# Mutation trials on a minibinder for a DUF7793 domain

The target was a DUF7793 domain-containing protein from Zunongwangia.

Target sequence: MSIRDGILYITYKPIPELDLRAAKKIVAGRLIFQRHQSYPILCRIQHLKNISDQALDHFATKGSLMTSAVAILTNNDYDQSLALLFRDVHHPQVPVKLFKSELNALAFLQDYK

Starting binder: NEEEEEFSPEEVRRKLAALPPELRRLFARYYRKYRRRYGAPGESDAAVMSRALRRFLRALRREDDDQ

Modelled complex:
């Protein structure tokens, strides 16, 4: 997790199960890292199997704290479908768009710095 | 309009069967929530599933949202 040019970069690596408890820890850690600053987020997903609906709801609600927009970057069909599930049916509280191109994702996020 | 290009029940079955099993299971999660949130009163289950499947498959084909 890093910040460059006013954008927060996060990569979600493969984990056995991403449940509500794990989602709470991830969001809490991000908020501490941000030190009361809101950022647009570039979120790279790498094989997020077994993420629960409760975890997705947590990311959509509390995960939107200190966030101006989210670009979700994927490179396979499973992660793309998971990102669609998050955007379409969990209703994140900030603008969320899906990308396969990092350059296009960064271009979107520029408007939210 | 997506209703103009509705998948027949046979097309839906064929397209779902062509998906890898893990994508089919993810579509089932997507469809259950999609139907609850976006299904209209009186709309047939077949119409809702066709609309949901079209959006799901379109997302797999697209490079980026801003196209």
């Amino acid at each position: 997790m890093s910040i460059r040019d006013g954008i927060l970069y996060i990569t979600y690596k493969p984990i056995p199960e991403l449940d509500l408890r794990a989602a709470k820890k991830i969001v809490a850690g991000r908020l501490i890292f941000q030190r009361h600053q809101s950022y647009p987020i570039l979120c790279r997903i790498q094989h997020l199997k077994n993420i629960s609906d409760q975890a997705l709801d947590h990311f959509a609600t509390k995960g939107s704290l200190m966030t101006s927009a989210v670009a979700i970057l994927t490179n396979n069909d499973y992660d793309q479908s998971l990102a669609l599930l998050f955007r379409d049916v969990h209703h994140p509280q900030v603008p969320v768009k899906l990308f396969k191109s990092e350059l296009n994702a960064l271009a979107f996020l520029q408007d939210y710095k | 309009n997506e209703e103009e290009e509705e998948f027949s029940p046979e097309e839906v079955r064929r397209k779902l069967a062509a998906l890898p099993p893990e994508l089919r299971r993810l579509f089932a999660r997507y469809y259950r929530k999609y139907r609850r949130r976006y299904g209209a009163p009186g709309e047939s289950d077949a119409a809702v599933m066709s609309r949901a499947l079209r959006r799901f498959l379109r997302a797999l084909r697209r490079e980026d949202d801003d196209q």

All structures and changes in binding described here were computed, and none was checked by experiment.

Trial 1. The starting binder served as the first template, the best design so far. E22→D and R29→K, both in its second helix, were together expected to reduce affinity. E22 had formed a salt bridge with target K49 and rested against Y78, while R29 had paired with target D53 and hydrogen-bonded to the I51 backbone. The mutant had no reliable pose. Both mutations preserved charge but shortened the side chain, so reach may have mattered.

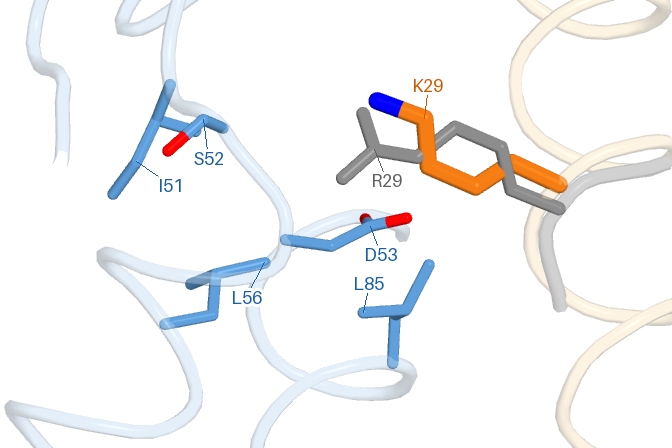
R29→K near target I51, D53 and L85, with the old side chain gray, the new one orange and target residues blue. Throughout, dashed lines are the polar contacts of just the one model drawn; some don't hold up in repeat predictions, and the text doesn't count them.

Trial 2. With E22→Y and K33→N in helix 2, the binder was far less likely to bind, by the model. K33 had lain against target D53, V89 and H90, and the mutant could not be placed with confidence. Asparagine lacks lysine's long aliphatic stem, and tyrosine cannot replace the E22 salt bridge to target K49. Either loss could have contributed.

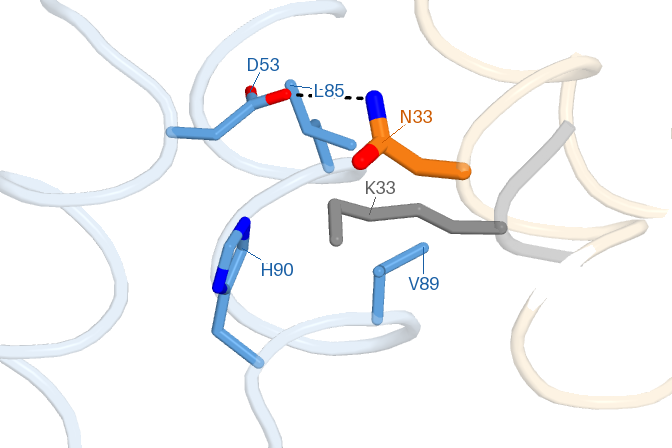
K33→N beside target D53, L85, V89 and H90.

Trial 3. Y38→Q, in helix 2, was predicted to be damaging. The tyrosine had hydrogen-bonded to the backbone of target D88, and without it the pose became uncertain. Glutamine can also donate hydrogen bonds, which suggested that the length or rigidity of the tyrosine was important.

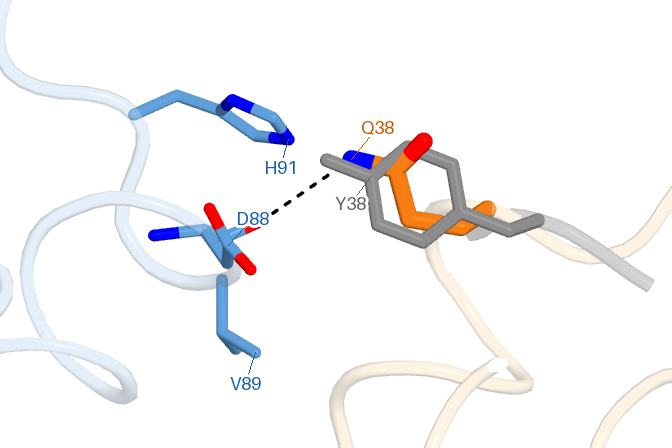
Y38→Q with target D88, V89 and H91.

Trial 4. D66→L, in the binder's C-terminal tail, was predicted to be tolerated, with little change. Aspartate and leucine each only grazed target K97, so the charge apparently contributed little in this template. The mutation was not kept.

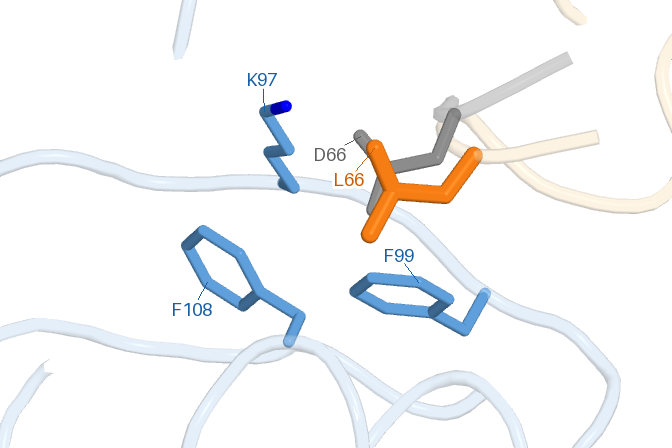
D66→L near target K97, F99 and F108.

Trial 5. The calculation disfavored the helix 2 pair Y34→Q and R37→Y. Y34 had only brushed target V89, whereas R37 had leaned on V89 and H91 and hydrogen-bonded to the V89 backbone and to H91. No dependable pose remained. A rigid ring may have fitted this edge of the site poorly, but the loss of the aromatic side chain at 34 could equally have been responsible.

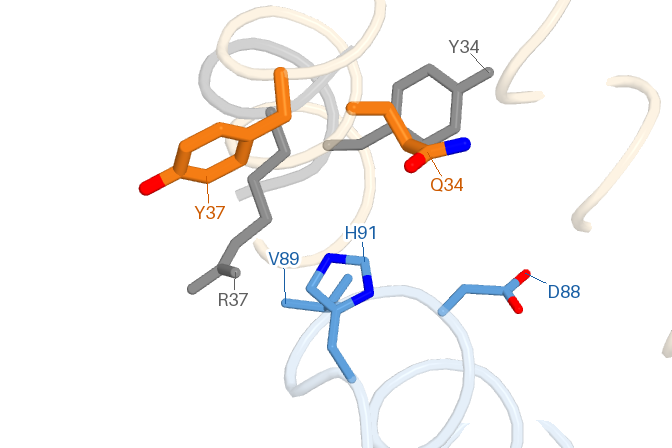
R37→Y and Y34→Q near target D88, V89 and H91.

Trial 6. K33→L and Y34→F, neighbors in helix 2, were expected to enhance affinity. L33 stayed against target V89 but gave up the lysine's contacts with D53 and H90. F34, like the tyrosine, made only glancing contact with V89. Binder Y38 gained packing and a hydrogen bond with target H91. Less polar side chains beside V89 may have helped seat the helix, though neither mutation could be credited alone. This design became the template.

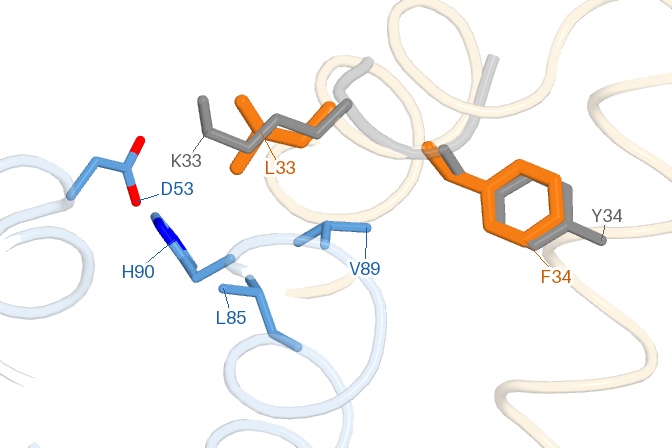
K33→L and Y34→F with target D53, L85, V89 and H90.

Trial 7. E22→R, in helix 2, left the binder less likely to bind, by the model. Arginine still rested on target Y78, but the salt bridge to K49 was gone. Reversing the charge near a target lysine was the probable cost, consistent with the earlier mutants that lacked E22.

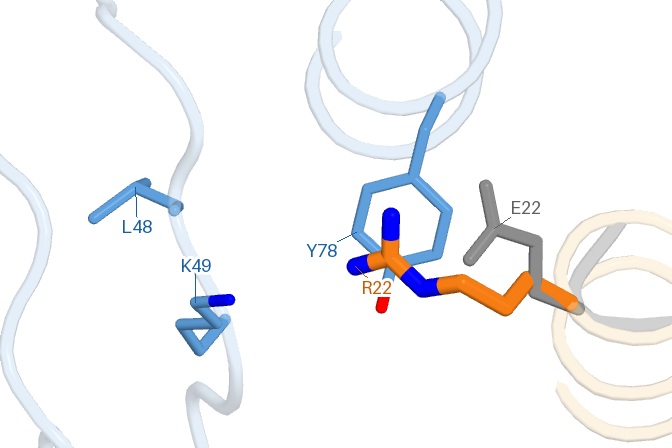
E22→R beside target L48, K49 and Y78.

Trial 8. R37→T, in helix 2, made little difference to predicted affinity. The arginine had packed against and hydrogen-bonded to target H91, while the short threonine scarcely reached V89 or H91. Binder Y38 also lost its hold on H91. Those contacts therefore seemed dispensable, and the template was left unchanged.

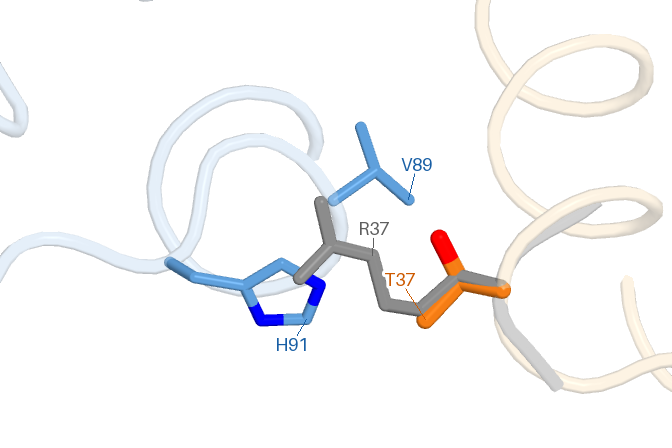
R37→T near target V89 and H91.

Trial 9. R55→N and L60→H, both in helix 3, were predicted to be severely damaging. R55 had formed a salt bridge with target D88, despite lying near the positive R87, and N55 merely skimmed L84. H60 retained the leucine's contact with target D77 and added packing and a hydrogen bond with S81. However, hydrogen bonds from binder Y30 to D88, R37 to H91 and the R62 backbone to Q80 disappeared. The new polar contact apparently could not offset the weaker grip around D88.

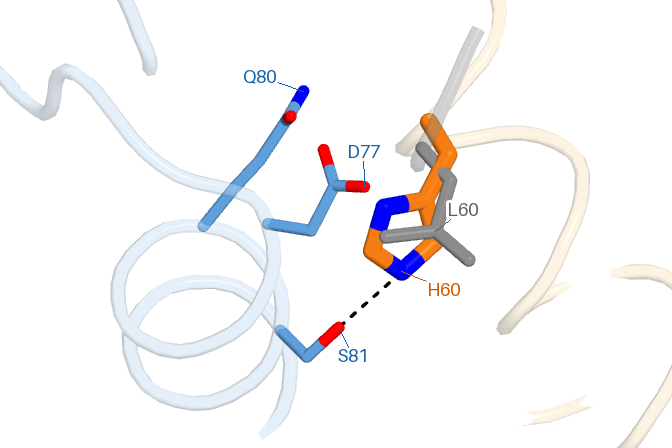
L60→H with target D77, Q80 and S81.

Trial 10. L60→F in helix 3 and D64→Y in the tail were together disfavored by the calculation. F60 touched target D77 as the leucine had. D64 had packed against target F99 and N104 and hydrogen-bonded to N104 and the backbones of K100 and S101, but Y64 found no stable partner. Binder D65 also lost its salt bridge to target R87, and R62 and Y38 lost contacts. A small carboxylate suits backbone NH groups, so the bulky tyrosine probably loosened the tail.

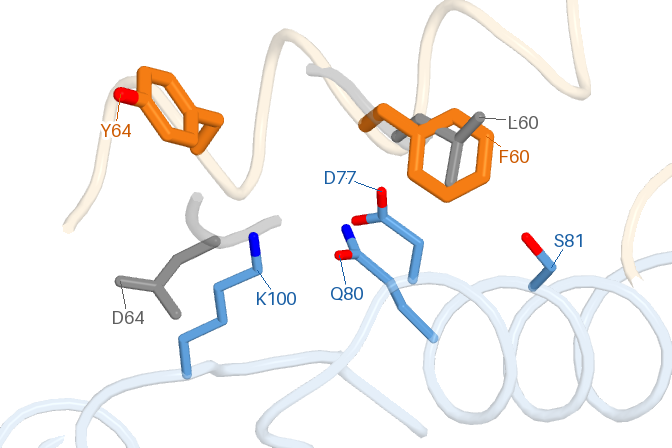
D64→Y and L60→F with target D77, Q80, S81 and K100, the old binder laid onto the new pose.

Trial 11. R55→E, in helix 3, was expected to reduce affinity. The salt bridge to target D88 was lost, and the glutamate had only marginal contact with L84. Binder R62 came close to the like-charged target R87, and Y38 stopped packing on H91. Together with trial 9, this suggested that pairing with D88 was worth more than relieving the repulsion between R55 and R87.

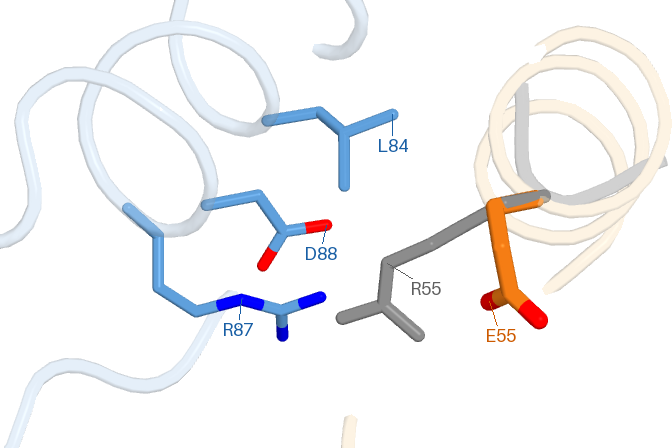
R55→E beside target L84, R87 and D88.

Trial 12. The calculation strongly favored L26→V, in helix 2. Valine packed against the same target residues as leucine: Y78, S81 and L82. Elsewhere, binder L33 gained contact with target H90, and L60 moved from D77 to Q80 and S81, while Y38 and R55 ceased to pack on D88. The smaller hydrophobic side chain may have let the helices settle more snugly, although the contacts alone did not explain so large a gain. The mutant became the template.

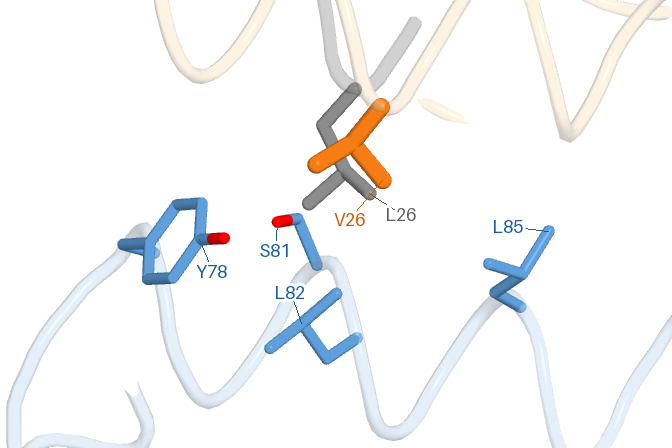
L26→V among target Y78, S81, L82 and L85.

Trial 13. With A59→R in helix 3 and D65→N in the tail, the design was less likely to bind, by the model. R59 kept the alanine's contact with target L84 and gained a salt bridge to D88, but sat near R87 and lost the backbone hydrogen bond to Q80. D65 had paired with target R87, packed on K97 and L98, and hydrogen-bonded to the L98 backbone. N65 held none of these. Binder E63 and D64 lost contacts with target K100 and F99, as did F56 with L84. The charge on D65 may have anchored the tail, though R59 could also have disturbed it.

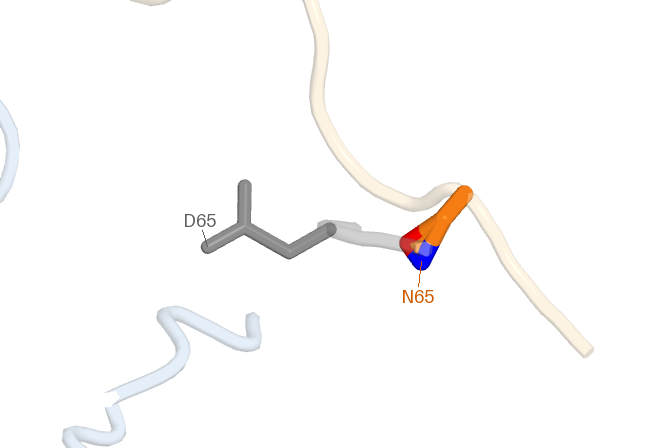
D65→N, with the old binder laid onto the new pose and no target residue close enough to draw.

Trial 14. A large drop in affinity was expected from Y30→H in helix 2 combined with D64→M in the tail. Y30 had covered target L84, L85, D88 and V89 and hydrogen-bonded to D88, and D64 had hydrogen-bonded to K100, S101 and N104. The mutant gave no trustworthy pose. Histidine offers less hydrophobic surface and reach, and methionine cannot mimic a carboxylate, so both regions may have suffered.

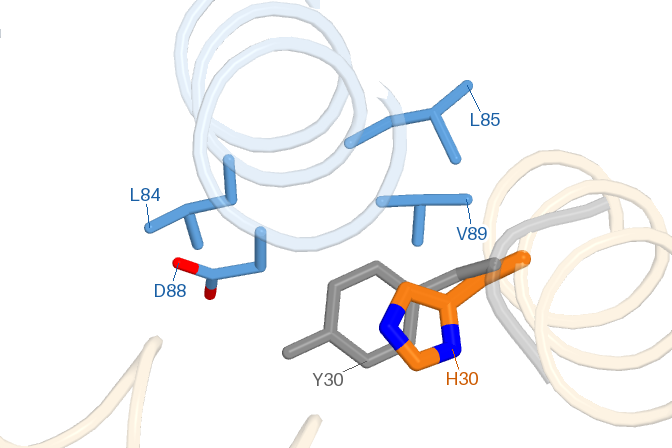
Y30→H with target L84, L85, D88 and V89.

Trial 15. S8→T, in the binder's N-terminal loop, was neutral in the calculation. Neither residue made lasting contact with the target, so the added methyl group had little to act on. It was not carried forward.

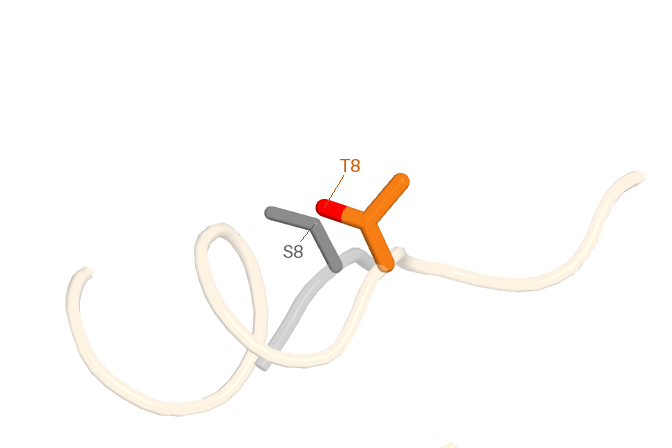
S8→T, with no target residue near enough to draw.

Trial 16. A59→N in helix 3 and E63→Q in the tail were predicted to be tolerated, without clear gain. N59 preserved the contacts with target Q80 and L84 and added a hydrogen bond to R87. Q63 kept the backbone-to-backbone bond with target K100, which needs no particular side chain. Binder L60 regained target D77, while R62 lost its bond to Q80. These changes may have balanced out, and the template stayed.

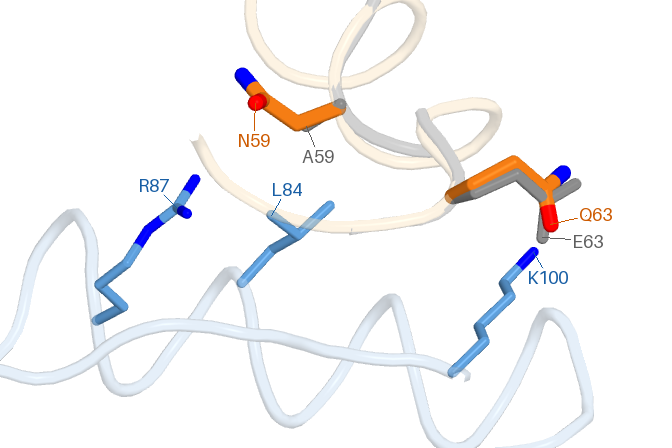
A59→N and E63→Q near target L84, R87 and K100.

Trial 17. Predicted affinity was essentially unchanged by E6→V, in the N-terminal loop. Both side chains stayed clear of the target. Binder R37 lost its hydrogen bond to target H91, again suggesting that this bond mattered little. The mutation was set aside.

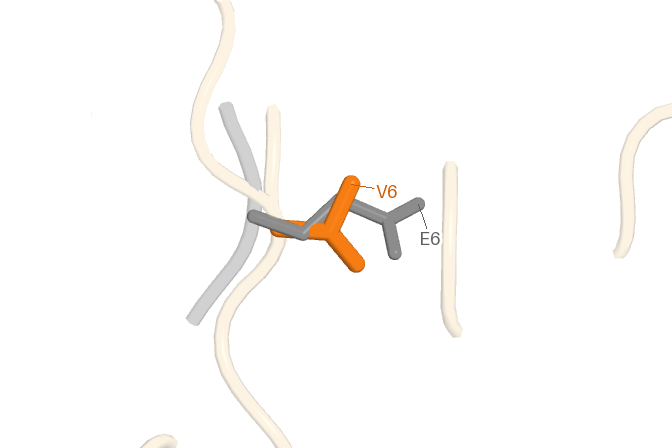
E6→V, with no target residue within drawing range.

Trial 18. L33→V in helix 2 and R62→K in the tail were predicted to be damaging. V33 still touched target V89 but no longer reached H90, while K62 maintained the backbone hydrogen bond to target Q80. The shorter reach at 33 was a plausible cause, although the mutations were not tested separately.

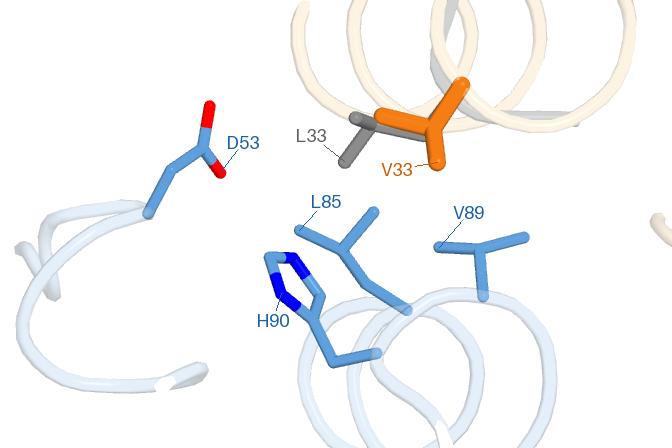
L33→V beside target D53, L85, V89 and H90.

Trial 19. L33→K in helix 2 and A59→G in helix 3 were predicted to be advantageous. The restored lysine kept the leucine's contacts with target V89 and H90 and also reached D53, where its positive charge was a reasonable match. G59 retained the backbone hydrogen bond to target Q80 but no longer packed on L84. Binder F56 also lost L84, and R62 lost its bond to Q80. The gain could have come from the lysine's reach or from the glycine's small size and flexibility. This design became the template.

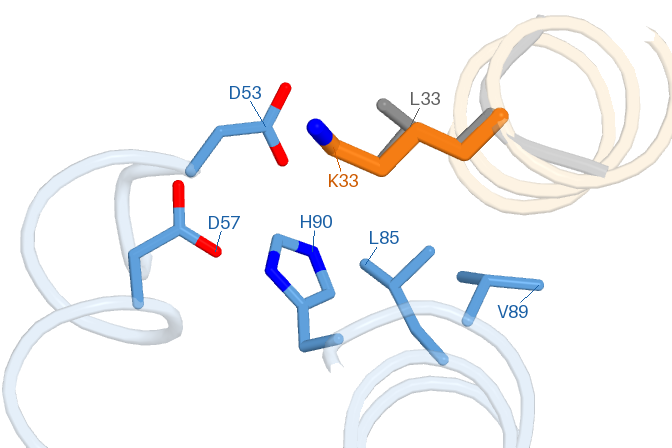
L33→K with target D53, D57, L85, V89 and H90.

The design from trial 19 was the best overall. It differed from the start by L26→V, Y34→F and A59→G, had a confidently modelled interface and was predicted to bind far better.

Final binder: NEEEEEFSPEEVRRKLAALPPELRRVFARYYRKFRRRYGAPGESDAAVMSRALRRFLRGLRREDDDQ

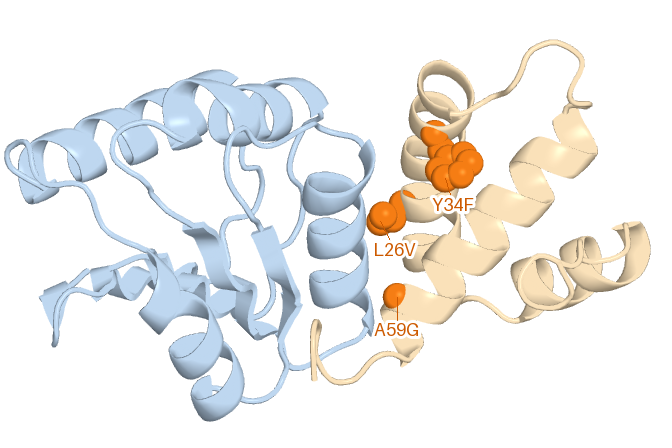
The final complex, with the target pale blue, the binder pale orange and side chains that differ from the start as orange spheres.

Against this target, the predictions favored hydrophobic coverage of the helical surface from Y78 to V89. Binder V26 lay on Y78, S81, L82 and L85, and its compact side chain gave the clearest single-mutation gain. Y30 covered L84, L85 and V89 while hydrogen-bonding to D88, and L23, F34, F56 and L60 completed the packing. Position 33 did best with a side chain as long as leucine or lysine, and glycine was accommodated at 59, though both conclusions came from paired mutations.

Around that core, the calculation preferred E22 near target K49 and Y78, R55 opposite D88, and Y38 at the D88 backbone. The better designs also kept R29 against target D53, and the tail aspartates D64 and D65 along K97 to N104, with D65 paired to R87. Positions 6, 8, 37, 63 and 66 tolerated the right substitutions without predicted gain. The predictions argued against charge reversal at 22 or 55 and against glutamine at 38. With less certainty, because other mutations accompanied them, they also disfavored histidine at 30, larger rings at 60, short side chains at 33 and loss of the carboxylate at 64 or 65.